The target was a DsrE family protein from Gammaproteobacteria. Its site spanned several helical segments and the loops beside them, and the binder was a 66-residue minibinder. Every structure and outcome described here was computed, and none was measured.

Target sequence: MRRMIIGLFLTMIASSPLAEPLKVVYHLNEVEKTRILISSIKELLASDPEAQIEVVIHGPAIVRLDKASGLRAQIESLIEQGVIIGACSTSMLNNKLRPGMLIDGITELKQGGVLRIIQLQKQGFWYIKI

Starting binder: QSDDLEELTDEEYKVYDALYEKYDKIWKEAGGDDDADDLDDSTEIAIEKAFYKEFLAALKELRKAA

Modelled complex:
């Protein structure tokens, strides 16, 4: 005589066959194209909020991932939205970027950026060079 | 697989933090804003380059003294 029907508050989200999320890897190596990258990602997320987005930063563009970068807040916002941002370790070394200087939440790609892109393409990611 | 990157020393991080504060003020004075995306990118790149140039010079001086 005191069983509340707990099932009334369980949202039964029917396991429907949803189309697989769009999977995209963005590749950037140019300092001057970093805002174009950010804009491209924002446009994709506006069109498809479920998109799986990974970014591989390679070469001189790596310095835009420093905590001192004017882009820090925009990069943090992308990470908060679930964008995975990877920094190539060889590029960090070559550009004097040390791990504690990276914006929090950026992944260090110890295998290197090129290998990460190949791994993602094998997983069905669309490749976009910015 | 590569080895972990060498971390900065505590003394080197003190220099980094001081220069970060200096250049954060320069960035804000130039019109930088965490909540707006309207500062010209060439201006932001120039500020970042000036920060890096000064930081790398300071690191070089610290490592000479070591």
């Amino acid at each position: 005589m005191r069983r509340m029907i707990i099932g009334l508050f369980l949202t039964m989200i029917a396991s429907s066959p949803l189309a697989e999320p769009l999977k995209v890897v963005y590749h950037l190596n140019e300092v001057e194209k970093t805002r174009i990258l950010i804009s491209s990602i924002k446009e994709l997320l506006a069109s498809d909020p479920e998109a799986q987005i990974e970014v591989v930063i390679h070469g001189p563009a790596i310095v835009r991932l420093d905590k001192a970068s004017g882009l820090r807040a925009q990069i943090e916002s992308l990470i908060e939205q679930g964008v995975i941002i990877g920094a190539c370790s060889t590029s960090m070394l070559n550009n004097k970027l040390r791990p504690g200087m990276l914006i929090d939440g950026i992944t260090e790609l110890k295998q290197g950026g090129v290998l990460r892109i190949i791994q993602l393409q094998k997983q069905g990611f669309w490749y976009i060079k910015i | 697989q590569s080895d972990d990157l060498e971390e900065l020393t505590d003394e080197e991080y003190k220099v980094y933090d001081a220069l970060y504060e200096k250049y954060d003020k320069i960035w804000k004075e130039a019109g930088g804003d965490d909540d707006a995306d309207d500062l010209d990118d060439s201006t932001e790149i120039a500020i970042e380059k000036a920060f890096y140039k000064e930081f790398l010079a300071a690191l070089k001086e610290l490592r000479k003294a070591a």

One end of the site held target residues V31, E32 and R35, the middle ran from V63 to R72, and the other end from around L93 to M101. The binder faced it with two helices and adjoining loops. Each round made substitutions in the template, the best design so far, and was judged against it.

Round 1 made Y20V+W27R, which ranked better and became the template. Both positions lay in binder helix 1. Y20 had rested against target K67 and A68 and hydrogen-bonded to R72, whereas the smaller valine touched only A68. R27 kept the tryptophan's contact with target G70 and added a hydrogen bond to the A68 backbone. A long, flexible donor may suit the exposed backbone of this loop, though neither substitution was tested alone.

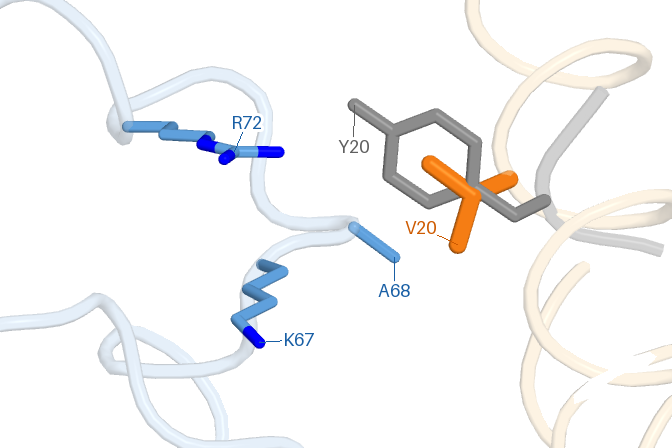
Binder Y20V beside target K67, A68 and R72, with the old side chain in gray, the new one in orange and target residues in blue. Here and below, any dashes link polar atoms that lie close in one sampled model; the text goes by what most predictions agree on, which may be fewer bonds.

In round 2, L5M+E48P ranked far worse and was dropped. L5, in the binder's N-terminal loop, had lain against target S89, M92 and L93. E48, in helix 2, had formed a salt bridge with target R64 and hydrogen bonds to S69 and the G70 backbone. The variant could not be placed reliably on the target. Proline removes the carboxylate and tends to break helices, making it the likelier cause.

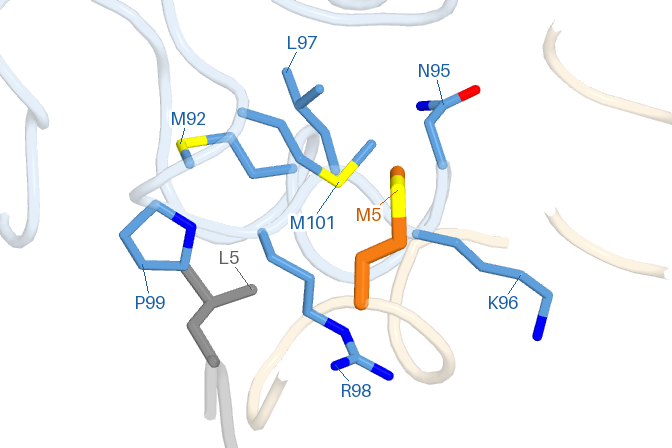
Binder L5M, laid onto the earlier design's pose, with target M92, N95 to P99 and M101.

Round 3, D35I+L59A, left the rank about the same and the template in place. Binder loop position 35 had no lasting contact with either side chain, and A59 in helix 2 only grazed target R98. Elsewhere, binder E12 gained a salt bridge to R98, Y52 traded its hydrogen bond to target D66 for the N95 and K96 backbone, and binder Y13 and V20 lost contacts. These shifts may have offset one another.

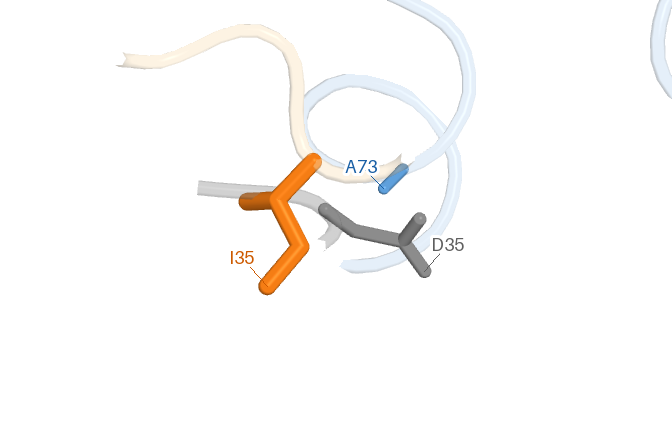
Binder D35I near target A73.

I45N+F51W, in round 4, ranked far worse and was discarded. In helix 2, I45 had nestled against target V31, E32 and R64, and F51 against A68. No dependable pose emerged for the variant. Asparagine is a polar replacement for a residue that covered hydrocarbon surface, and tryptophan needs more room than phenylalanine, so either could have been responsible.

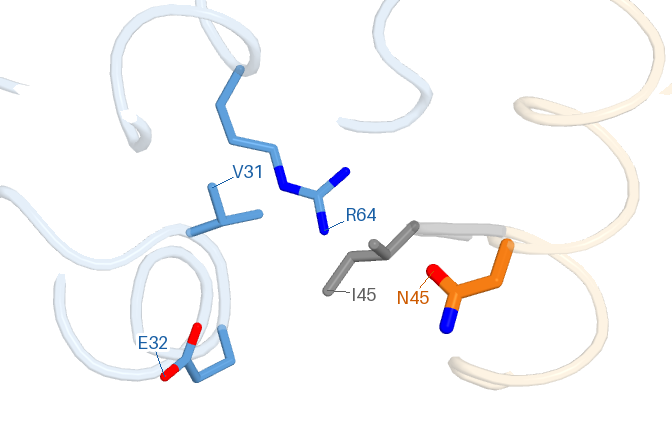
Binder I45N with target V31, E32 and R64.

Round 5 brought Y16H+D37N, which ranked better and was carried forward. In helix 1, H16 kept the tyrosine's hydrogen bond to target D66 and its contact with M101, but no longer pressed against D66. Loop residue 37 lost its hydrogen bond to target Q74. Binder V20 now reached target K67 and binder F51 reached D66, while E48 lost its packing against target R64. The smaller ring plausibly let its neighbours settle closer, although the pair left the credit uncertain.

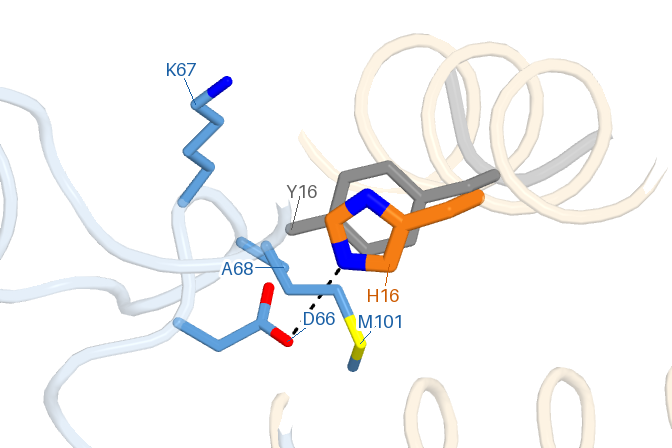
Binder Y16H with target D66, K67, A68 and M101.

Round 6 tested L5A alone, and the rank hardly moved. The template's leucine lay against target M92, L93 and R98, while alanine made no persistent contact. That packing therefore appeared to contribute little. The template kept L5.

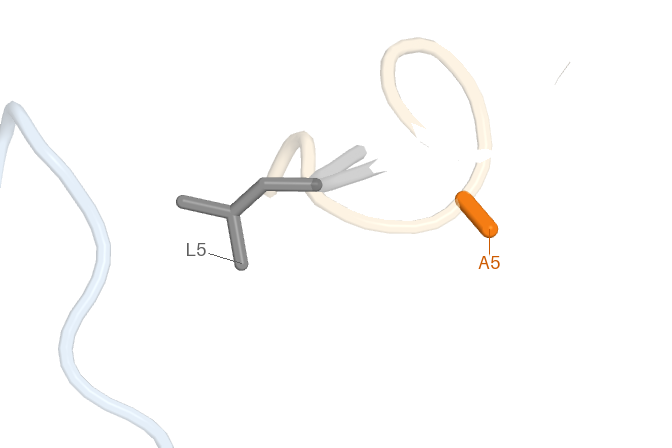
Binder L5A, with the old binder laid onto the new pose and no target residue near enough to draw.

In round 7, L5K+L39F ranked about level with the template and was not adopted. Lysine gave up the leucine's contacts, and binder H16 gained packing against target D66. Loop position 39 hydrogen-bonded to target R35 both before and after. That bond came from the binder's backbone, which probably explains why phenylalanine could stand in.

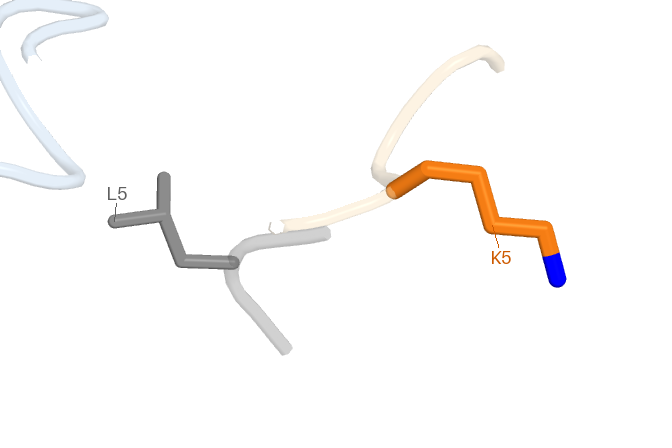
Binder L5K, with the old binder laid onto the new pose and no target residue within drawing range.

L5N, in round 8, also made no real difference to the rank and was set aside. Asparagine merely brushed target L93, K96 and R98, so a small polar residue served about as well as the more closely packed leucine.

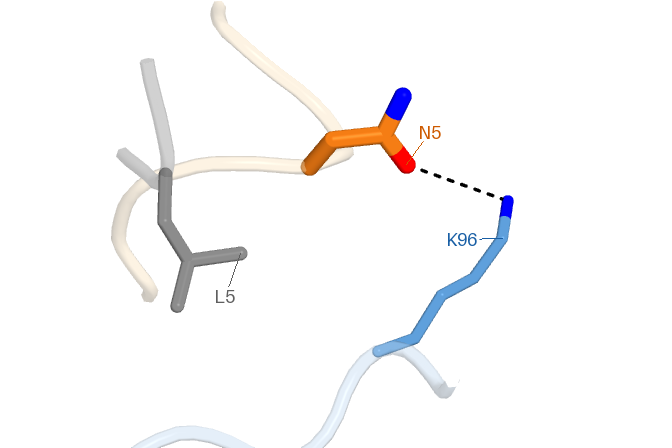
Binder L5N near target K96, with the old binder laid onto the new pose.

Round 9 combined E7I+F51W and ranked far worse, leaving the template unchanged. Binder loop residue E7 had only skimmed target P99, and isoleucine found no stable partner. W51 lay against target D66 and A68 just as F51 had, so the contacts did not explain the fall. Since both variants carrying F51W fared badly, the larger ring was the natural suspect, but it was never isolated.

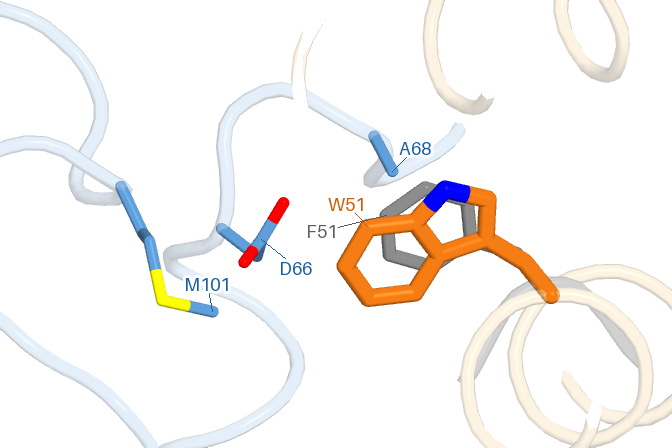
Binder F51W with target D66, A68 and M101.

With E7D+E48D, round 10 ranked far worse and was rejected. D7 stayed at the fringe, near target R98, P99 and G100. D48 still formed the salt bridge to target R64 and hydrogen-bonded to S69 and the G70 backbone, so no lost contact accounted for the result. Aspartate is one methylene shorter than glutamate, and reaching the same partners may have demanded a poorer placement of helix 2.

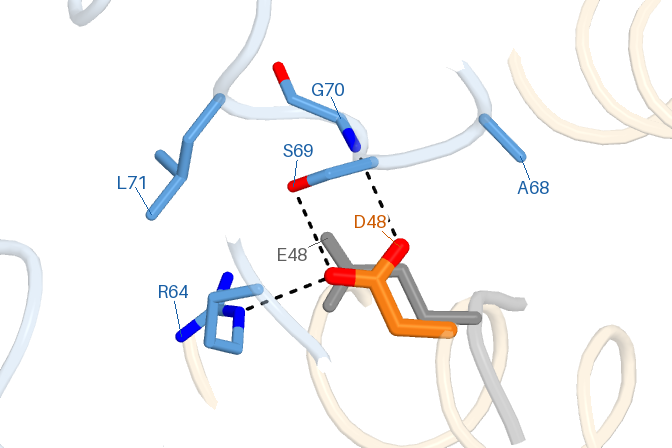
Binder E48D with target R64 and A68 to L71.

Round 11, L5V+H16Y, ranked worse and was not kept. Valine retained the leucine's partners and added target P99. The restored tyrosine hydrogen-bonded to target D66 and the M101 backbone and lay against both residues, but binder V20 lost target K67 and binder F51 lost D66. These were the very contacts gained in round 5. Given the tolerance of position 5, this pointed to histidine as the better fit at 16: a residue can make more contacts itself while costing its neighbours theirs.

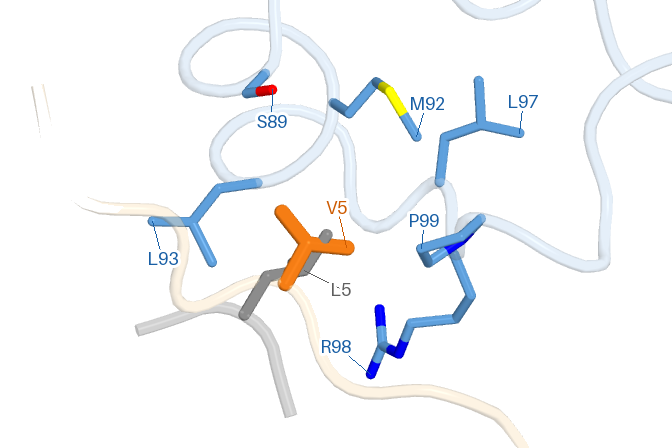
Binder L5V with target S89, M92, L93 and L97 to P99.

In round 12, L5Y ranked about the same, and leucine stayed. Tyrosine made only glancing contact with target L93 and R98, so an aromatic ring apparently found no useful seat at this edge of the site.

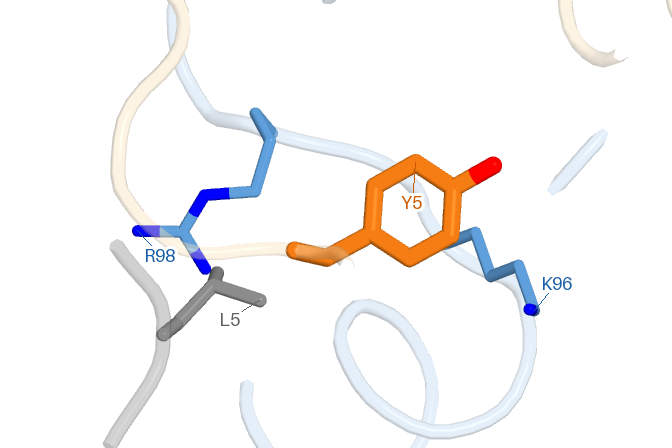
Binder L5Y near target K96 and R98, with the old binder laid onto the new pose.

Round 13 introduced Y52R, which ranked better and gave the new template. In helix 2, Y52 had hydrogen-bonded to the backbone of target N95 and K96. Arginine kept the bond to N95, lost the one to K96 and lay against target V63. As a lone substitution, it could be credited with the gain. Its aliphatic stem can cover a nonpolar side chain while its tip donates to a backbone carbonyl, a combination that may fit here better than a rigid ring.

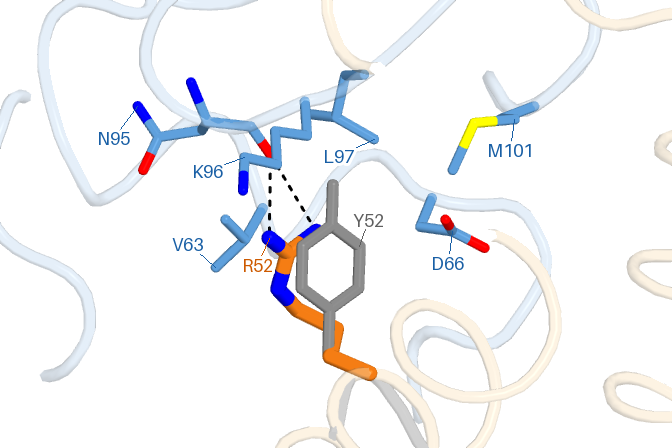
Binder Y52R with target V63, D66, N95 to L97 and M101.

L39K+E48R ranked far worse in round 14 and was abandoned. Binder position 39 lost its backbone hydrogen bond to target R35. R48 touched target V63, but gave up the glutamate's bonds to S69 and G70 and put a positive charge beside R64, formerly its salt-bridge partner. Binder I45 also came away from target V31, E32 and R64. New polar contacts from binder D24, R27 and E44 did not make up the difference. Charge repulsion seemed the most likely cause, though L39K may have contributed.

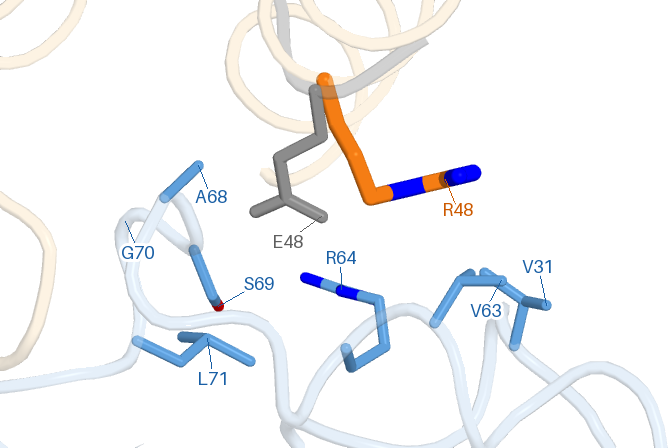
Binder E48R with target V31, V63, R64 and A68 to L71.

Round 15 made L5H+L19T, with no appreciable change in rank and none in the template. L5 had by now been hydrogen-bonding to target R98 through its backbone, and histidine leaned on target L93 instead. Position 19, in helix 1, made no lasting contact as either leucine or threonine.

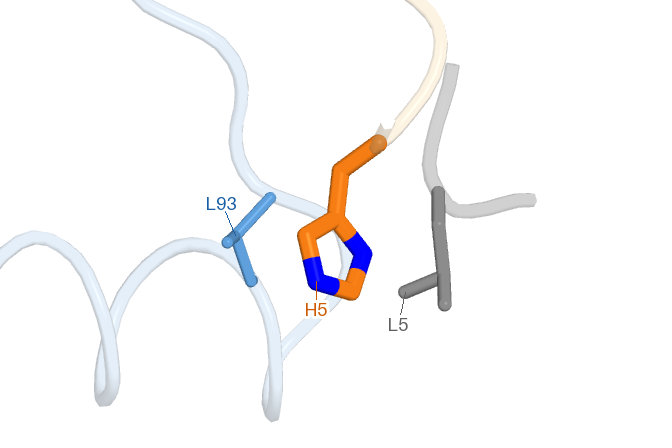
Binder L5H beside target L93, with the old binder laid onto the new pose.

In round 16, L5H+K53Q likewise ranked about level and was not retained. Histidine exchanged the bond to target R98 for a faint contact with L93, and binder H16 gained packing against target D66. Position 53 in helix 2 engaged the target neither before nor after, consistent with its charge mattering little.

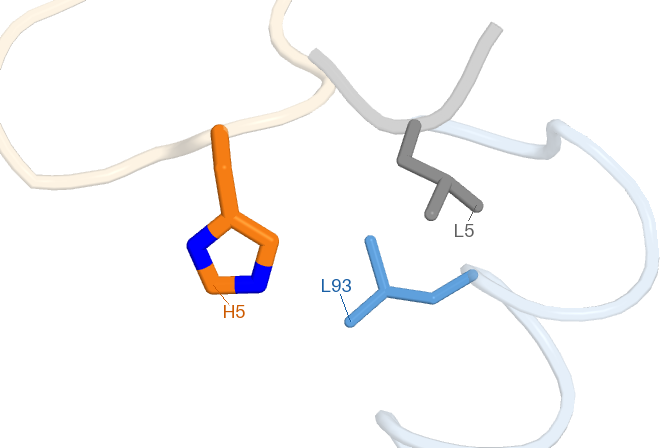
Binder L5H and target L93, with the old binder superimposed on the new pose.

Round 17, L8I+Y13F, ranked about the same, so the template stood. In the binder's loop, I8 kept the leucine's contacts with target R98 and M101, adding K96 and a backbone hydrogen bond to R98. In helix 1, F13 lacked the hydroxyl for bonding to the target G100 backbone, but lay against R98, G100 and M101. Binder D10, H16 and L59 also gained contacts. A busier interface did not translate into a better rank.

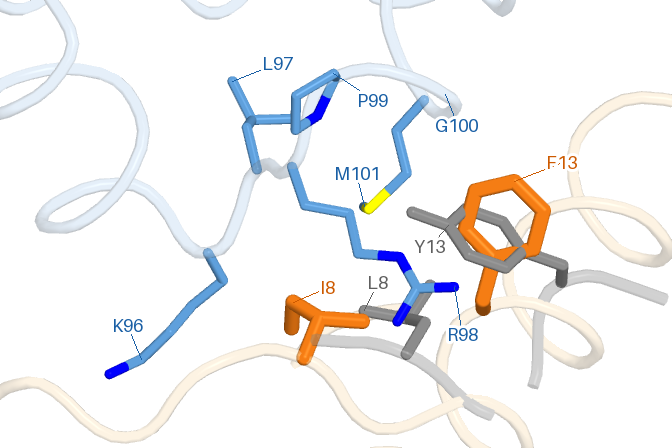
Binder Y13F and L8I with target K96 to M101.

D40N+I45V left the rank essentially unchanged in round 18 and was not carried on. Binder loop residue 40 lost a marginal contact with target R35. V45 still touched target V31 but no longer reached E32 or R64. Read alongside round 4, this suggested that nonpolar character at 45 might matter more than isoleucine's full reach.

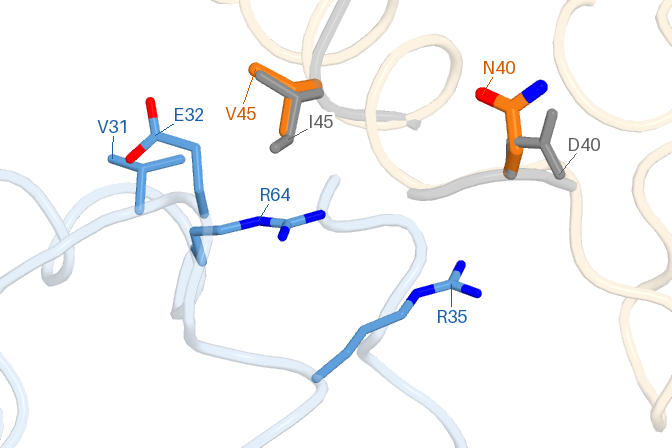
Binder I45V and D40N with target V31, E32, R35 and R64.

Round 19 tried E44R+F51I, which ranked far worse and was dropped. In helix 2, E44 had rested against target G70, and F51 against D66 and A68. The variant had no trustworthy placement. Arginine may have been repelled by target R35 and R64, with which E44 had paired in the starting design, and isoleucine may have been a poor match for a flat ring. The two effects could not be separated.

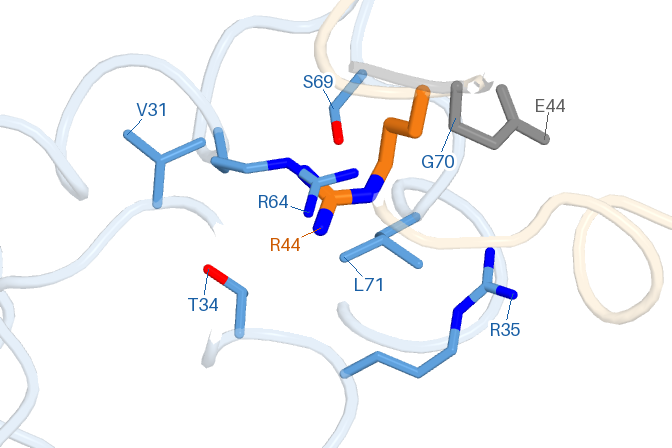
Binder E44R, laid onto the earlier design's pose, with target V31, T34, R35, R64 and S69 to L71.

The best design overall came from round 13 and carried Y16H+Y20V+W27R+D37N+Y52R. It ranked far better than the start, and its interface was predicted with confidence.

Final binder: QSDDLEELTDEEYKVHDALVEKYDKIRKEAGGDDDANDLDDSTEIAIEKAFRKEFLAALKELRKAA

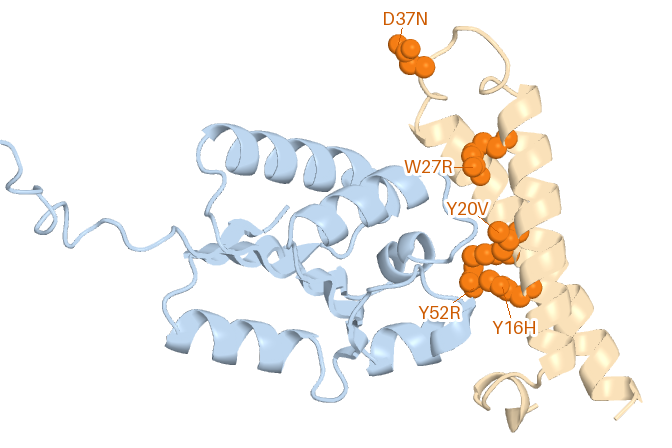
The whole final complex, with the target in pale blue, the binder in pale orange and side chains that differ from the start as orange spheres.

The predictions favored a binder whose helix 2 presented acidic residues to the target's arginines. Binder D41 paired with target R35 and R64, and a full-length glutamate at 48 engaged R64, S69 and the G70 backbone. Around these, the favored pattern was isoleucine or valine at 45 against target V31, phenylalanine at 51 against D66 and A68, and arginine at 52 spanning V63 and the N95 backbone. Binder F55 and L56 covered target M101 and K96, although they, like D41, were never varied.

On helix 1, the predictions favored histidine at 16 for target D66, and valine at 20 together with arginine at 27 along the target's K67 to G70 loop. An aliphatic residue at binder position 8 and an aromatic one at 13 covered target R98 to M101, while position 5 accepted many side chains without improvement. The changes to avoid, each seen only alongside another substitution, were proline, aspartate or arginine at 48, tryptophan or isoleucine at 51, arginine at 44, asparagine at 45 and a return to tyrosine at 16.